Student: The target is a DUF255 domain-containing protein from Campylobacterales, possibly one domain of it: MIKHLLLISVFFSFACAGHIHWYGSYSNAFKTAQKEHKPMMVLLVKKECRPCSDMIRKYFMDQPYVDLLDQKVVSVIVVSGGRASYPIELFYSTIFPTLFFVDSQNESFLTEPFYGTIDGNRLQNEIGRILSLEQ

The starting design is a 65-residue minibinder: NPEPSFEEYADVFEFFVDMLIDLGYSEEQIESFLNSFMDVFNEDVKKQIKKLVKKKIKKFKKALQ

A model of the two together, with the target as the first chain:
């Protein structure tokens, strides 16, 4: 009985959990963000990066802010050394992951980047501030 | 204007597929998760994405043997 409850709980968490709808193309995300007058969240990762996937699991799945963030912000993953182009000089970092919040009209940073292991309290506070600017 | 291409999204799909495999999700669950991106792709790109997912899952299953 306990094994079935644990399996059901894990399965329902994935099936029922909110998550960010990530763009895979920076140009498409940028165009959408400009059209919809939304800021962008840009997550810089590299291939085979456990800290990158850990960050997505911890902060962008099953968090109270995820649904509102996904509604108000256009989110994109860019892969360092990948096939797709993005503004490499703008979203430059030697630390993975790195998270950027960007004004879609001029590509200026709305906050200092989040490098590596993220302070969850800082992230939630900055998300709250950025979402209030969308008034 | 340009339609999204497989090359633009391939690395991000590989990243997510690797993450979901590591989390223990089934092929069906991985395909369901990725479906949120499928509406922007033509049928050729959708076929390539599905082929990538099946290849990754097959490779993972072989490594467990």
């Amino acid at each position: 009985m306990i094994k079935h409850l644990l399996l059901i709980s894990v399965f329902f968490s994935f099936a029922c959990a909110g998550h960010i709808h990530w763009y895979g193309s920076y140009s498409n995300a940028f165009k959408t963000a400009q059209k919809e007058h939304k800021p962008m969240m840009v997550l810089l990762v590299k291939k085979e990066c456990r800290p990158c996937s850990d960050m997505i699991r911890k902060y962008f799945m099953d968090q109270p802010y995820v649904d509102l963030l996904d509604q108000k912000v256009v989110s994109v993953i860019v892969v360092s050394g990948g096939r797709a182009s993005y503004p490499i000089e703008l979203f430059y970092s030697t630390i993975f992951p790195t998270l950027f919040f960007v004004d879609s009209q001029n590509e200026s940073f709305l906050t200092e980047p989040f490098y590596g292991t993220i302070d969850g309290n800082r992230l939630q506070n900055e998300i709250g501030r950025i979402l209030s600017l969308e008034q | 204007n340009p339609e999204p291409s497989f090359e633009e999204y391939a690395d991000v799909f590989e990243f997510f597929v690797d993450m979901l495999i590591d989390l223990g999700y089934s092929e069906e669950q991985i395909e369901s998760f990725l479906n949120s991106f499928m509406d922007v792709f033509n049928e050729d790109v959708k076929k390539q994405i599905k082929k990538l997912v099946k290849k990754k899952i097959k490779k993972f299953k072989k490594a467990l043997q």

Where do they meet?

Tutor: The structures and binding effects here are a model's plausible guesses, not measurements. The binder's first helix lies across nonpolar target residues, including W22, V45, I56 and I77, while its acidic side chains pair with target K47, R50 and R83. Its second helix rests against target F14, H19, H21 and W22. Each round alters the working design, the best one so far.

Student: Would the F15R variant be a stronger or a weaker candidate for binding?

Tutor: Weaker, the prediction suggests. Binder F15, in the first helix, sits against target V45, C52, S53, I56 and I77. With arginine, no reliable placement emerges, probably because this largely nonpolar patch suits a ring better than a charge.

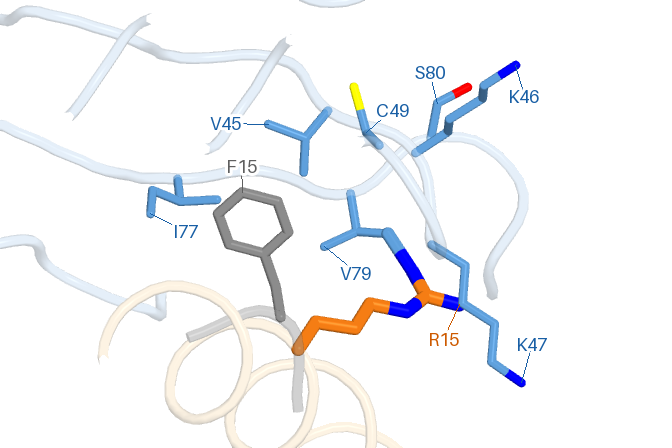
F15R near target V45, I77 and V79, with the old side chain gray, the new one orange and target residues blue. Each close-up shows one of several predicted models, with close polar atoms joined by dashes; a bond that most other predictions lack is treated as absent in the text.

Student: Where does V12L stand relative to the working design?

Tutor: Level with it, as modelled, so valine stays. Both side chains reach from the first helix to target G24 and I77. The extra carbon finds no new partner, and binder Y9 and F15 each lose a contact.

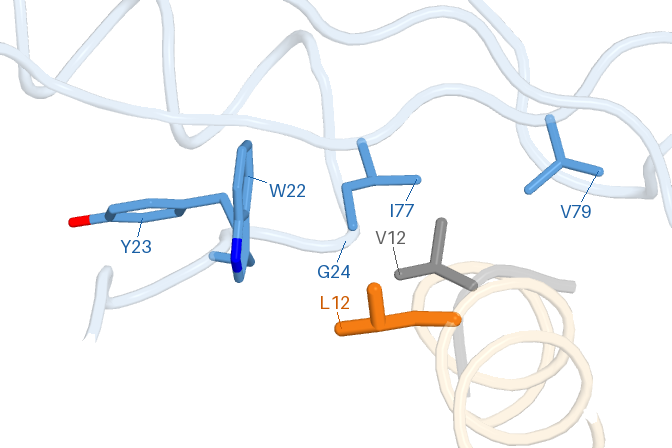
V12L beside target G24 and I77.

Student: Verdict on S36R?

Tutor: Predicted neutral. The serine, in the second helix, only grazes target H21, and arginine finds no lasting partner despite its reach.

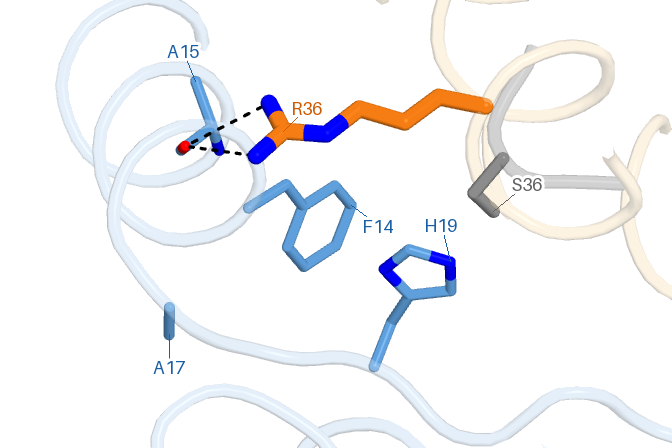
S36R near target F14 and H19, with the old binder overlaid on the new pose.

Student: Is the interaction likely to be reinforced by L20V?

Tutor: No, it is expected to stay as is. This first-helix leucine has no stable target contact. With valine the binder shifts, bringing that position against target F14 and binder F33 against target F11, without evident benefit.

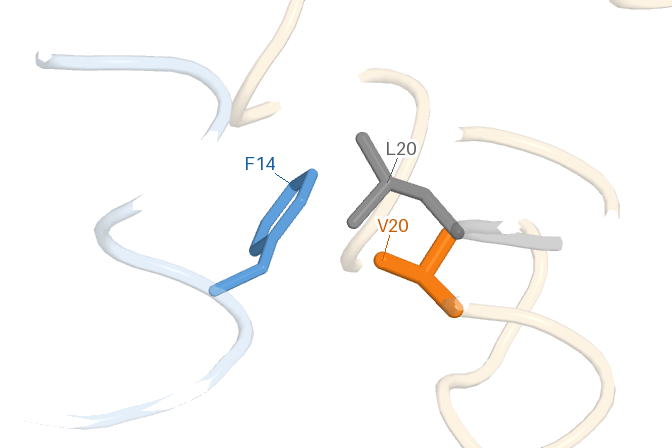
L20V beside target F14.

Student: How does L20I affect the favourability of binding?

Tutor: It is computed to be about the same. Like leucine, isoleucine keeps no hold on the target. The pose moves, and binder E7 and F16 meet target R83 and F12 respectively, but again new contacts bring no advantage.

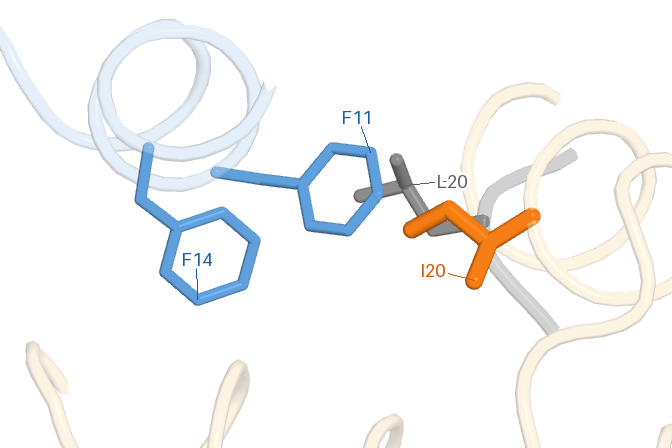
L20I near target F11 and F14.

Student: Would K61R make a stronger or a weaker candidate?

Tutor: Neither; it is modelled as equivalent. This third-helix change preserves the positive charge, and neither side chain settles against the target.

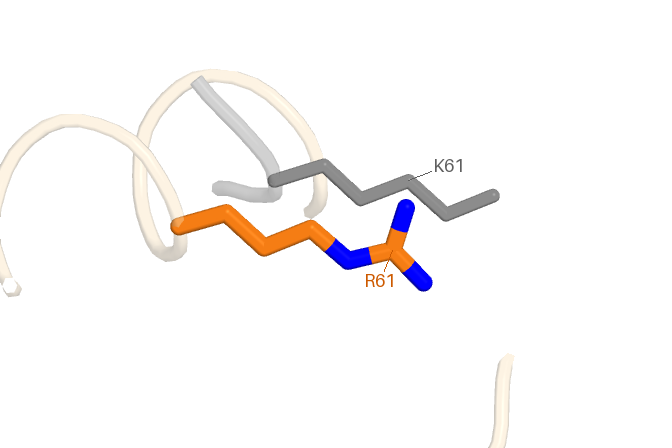
K61R, with no target residue close enough to draw.

Student: Where does A63K stand?

Tutor: Level with the working design, by prediction. Neither residue engages the target from this third-helix position. Binder K59 gains a salt bridge to target E48, apparently worth little, as is common for ion pairs exposed to water.

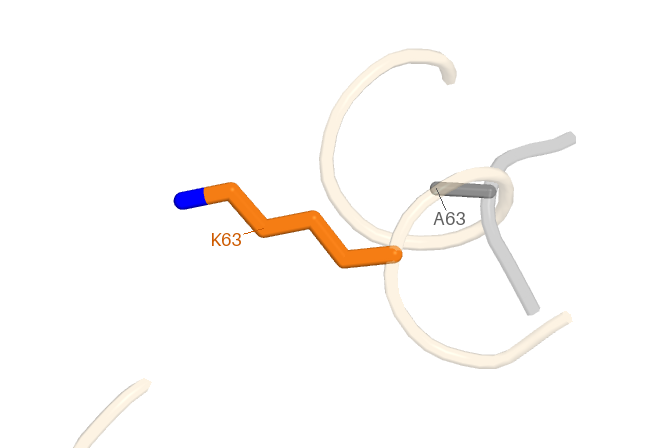
A63K, with no target residue nearby.

Student: Your verdict on F33V?

Tutor: Neutral, as computed. The second-helix ring lies against target F14 and H19, and the smaller valine loses both. That suggests these contacts contribute little in this pose.

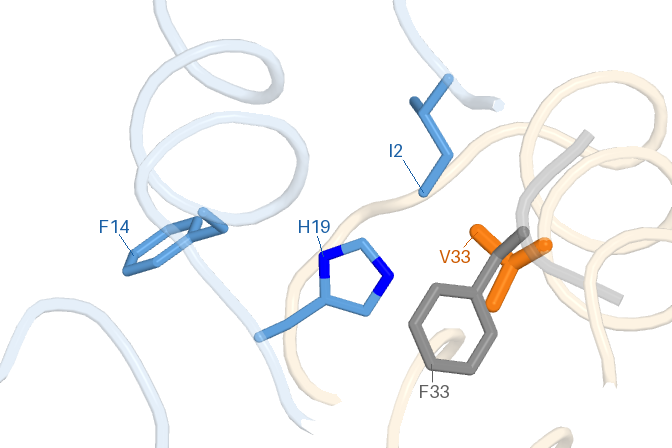
F33V near target I2, F14 and H19.

Student: Is L64K likely to reinforce the interaction?

Tutor: No, the prediction leaves it much as it is. At this end of the third helix, neither the nonpolar nor the charged residue holds the target. The working design is still the starting sequence.

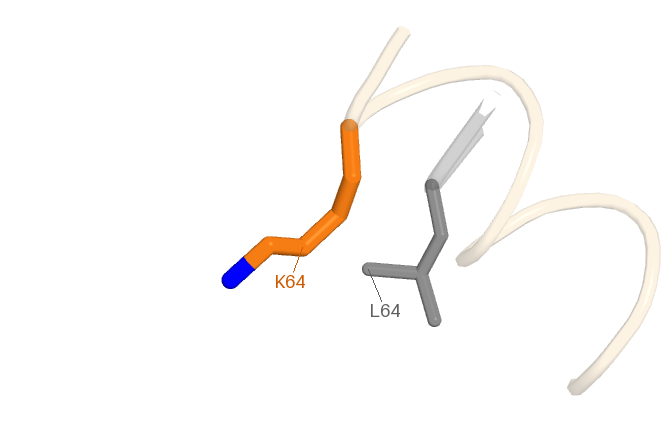
L64K, with no target residue in view.

Student: What does F37H do to the favourability of binding?

Tutor: It goes up in the prediction, and F37H enters the working design. Phenylalanine in the second helix rests on target H21 and W22, whereas the smaller, more polar histidine has no persistent contact. The contacts alone don't explain the gain.

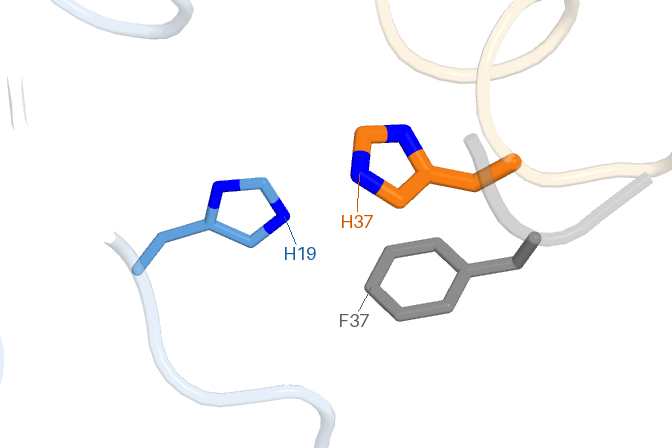
F37H near target H19, with the old binder overlaid on the new pose.

Student: With that in place, is Q29E stronger or weaker?

Tutor: Neither, by prediction. Binder Q29, in the second helix, initially touched target F14 but no longer does, and glutamate finds no partner either. Binder F16 and F33 pick up target F14, to no clear effect.

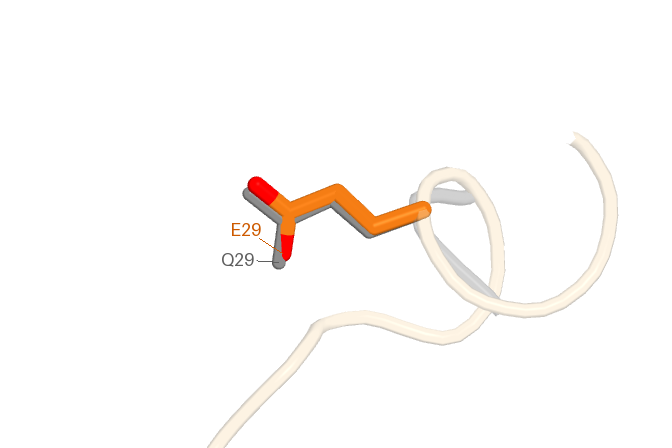
Q29E, with the old binder overlaid on the new pose and no target residue nearby.

Student: How does F15T compare with the working design?

Tutor: It is predicted to fall behind. The ring's contacts with target V45, C52, S53, I56 and I77 give way to threonine touching target K47 and V79 in a different pose. Taken with the arginine result, this suggests the patch needs a large nonpolar side chain.

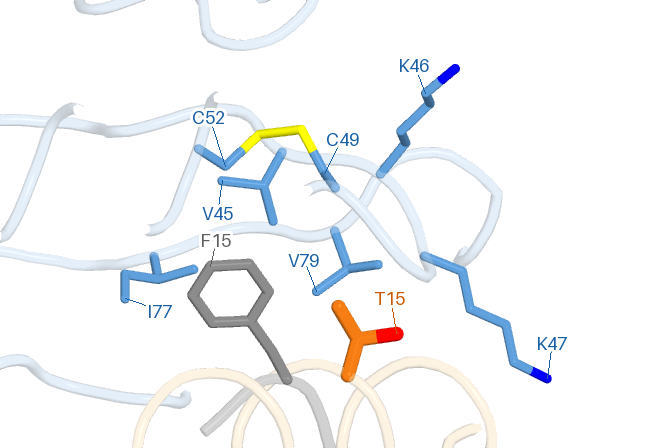
F15T among target V45, K47, I77 and V79.

Student: Verdict on F41M?

Tutor: Neutral in the model, so it is set aside. Neither residue at this loop position holds the target. The binder shifts, and its H37 hydrogen-bonds to target H19 and W22, while its A10 and D11 lose packing against target R83. These may cancel.

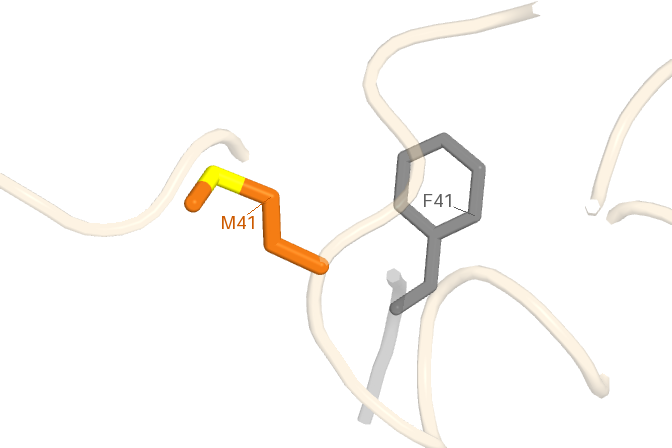
F41M, with no target residue within drawing distance.

Student: Is the interaction likely to be reinforced by L23F?

Tutor: Yes, greatly, according to the prediction, and L23F joins F37H in the working design. Leucine, late in the first helix, touches only target R57; phenylalanine also reaches target S53 and M61. A broad ring plausibly fits well against the arginine and methionine. Elsewhere, binder Y9 gains target L6, binder V12 gains target I8, and binder E14 trades its salt bridge with target R83 for packing against target K47.

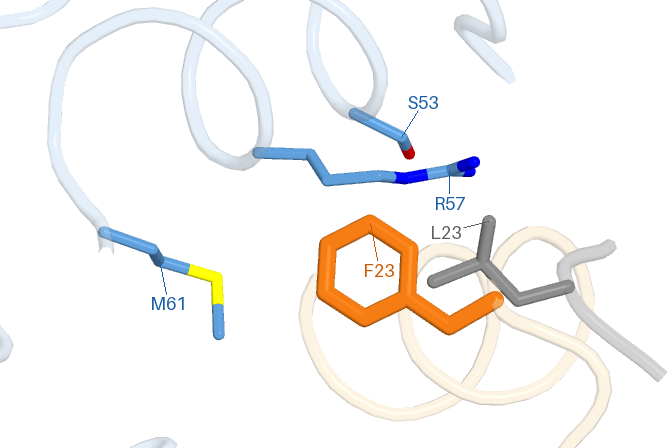
L23F beside target S53, R57 and M61.

Student: How is the favourability of binding affected by S5G?

Tutor: It is predicted to go down. Neither residue engages the target from this loop, and binder D18 even loses a close approach to the like-charged target E48, so the contacts offer no explanation. Glycine might loosen the start of the first helix.

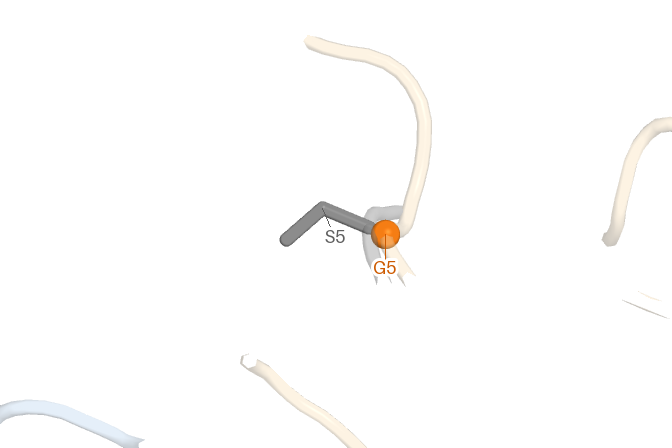
S5G, with no target residue nearby.

Student: Would F33Y be a stronger or a weaker candidate?

Tutor: Weaker, as modelled. Binder F33 now lies against target I8. Tyrosine meets target F12 instead, as does binder H37, while binder Y25 loses target F12 and binder F41 loses target L6. The added hydroxyl may disturb this nonpolar cluster. Valine was tolerated here, though in an earlier design with different contacts.

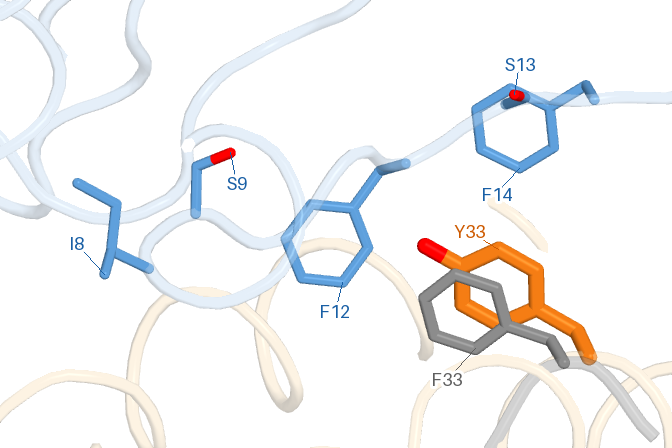
F33Y near target I8, S9 and F12.

Student: Where does F23M stand against the working design?

Tutor: Far behind in predicted binding. Methionine keeps target R57 but loses target S53 and M61, much like the original leucine. Binder V12 also loses target I8, and binder E14 returns to target R83. Being nonpolar seems insufficient here; the ring's shape probably matters.

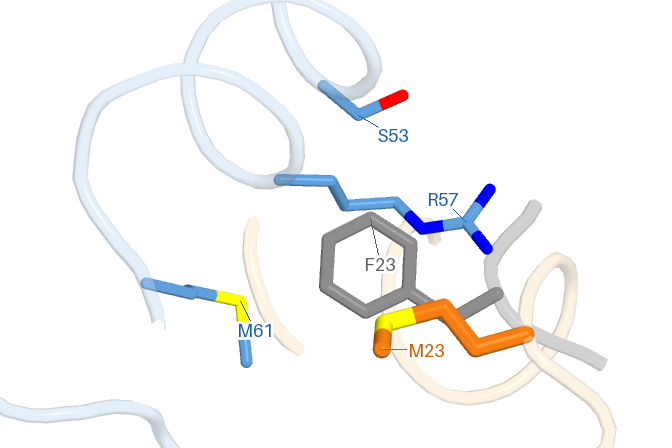
F23M beside target S53, R57 and M61.

Student: And the verdict on F6S?

Tutor: Predicted to be strongly detrimental. Binder F6, early in the first helix, leans on target R83, and serine loses that contact. The pose shifts, breaking hydrogen bonds from binder E7 to target A84 and binder E8 to target S25, although binder P4 now touches that serine. The ring may brace this end of the helix.

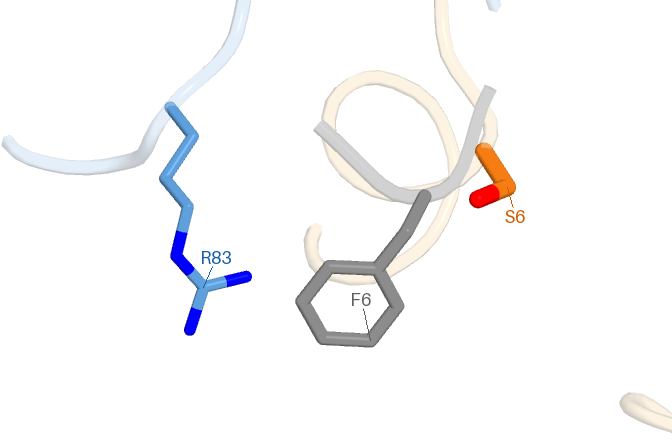
F6S beside target R83.

Student: Is E3W likely to reinforce the interaction?

Tutor: No, it is expected to undermine it. Neither residue in the binder's opening loop has a lasting target contact, so the cause is unclear. Leaving a bulky aromatic group without a partner may carry a cost.

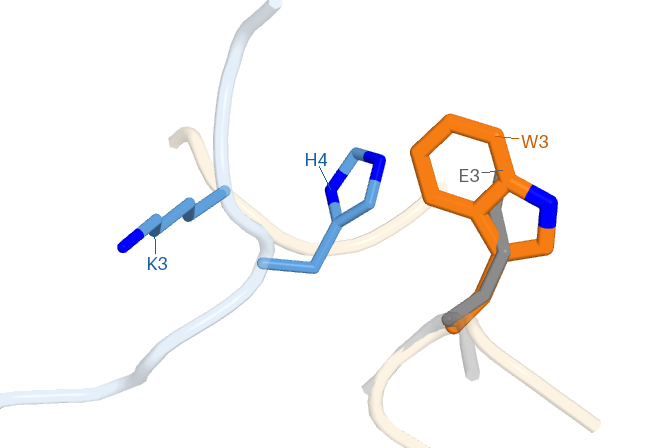
E3W near target K3 and H4.

Student: Which design comes out best overall?

Tutor: L23F+F37H, predicted to bind far better than the start, with a confidently modelled interface: NPEPSFEEYADVFEFFVDMLIDFGYSEEQIESFLNSHMDVFNEDVKKQIKKLVKKKIKKFKKALQ

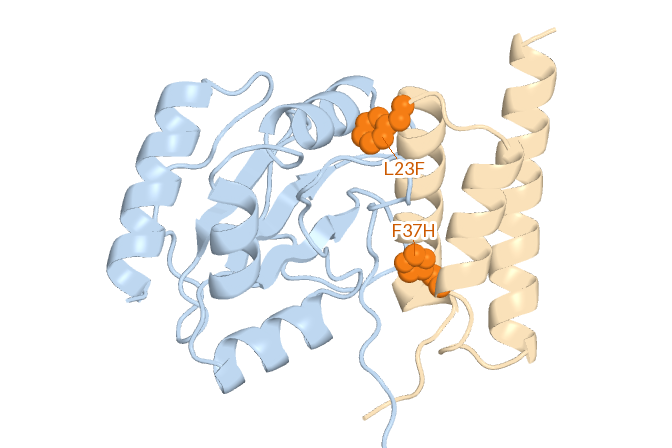
The final complex, with the target pale blue, the binder pale orange and the side chains changed by L23F+F37H as orange spheres.

Student: What does this target want from a binder?

Tutor: The predictions favour aromatic rings spaced along the binder's first helix: F6 against target R83, F15 on target V45, C52, I56 and I77, and F23 against target S53, R57 and M61. Binder F16 and M19 extend the nonpolar face, while binder D11 forms salt bridges with target K47 and R83, and binder E14 with target K47, though no round tests those four positions.

In the second helix, they favour histidine over phenylalanine at binder position 37, which in the final model touches target I8 and hydrogen-bonds to the backbone of target S9.

On the binder, they argue against arginine or threonine at 15, leucine or methionine at 23, serine at 6, tyrosine at 33, glycine at 5 and tryptophan at 3. The changes tried in the third helix, at positions that don't engage the target, make little predicted difference.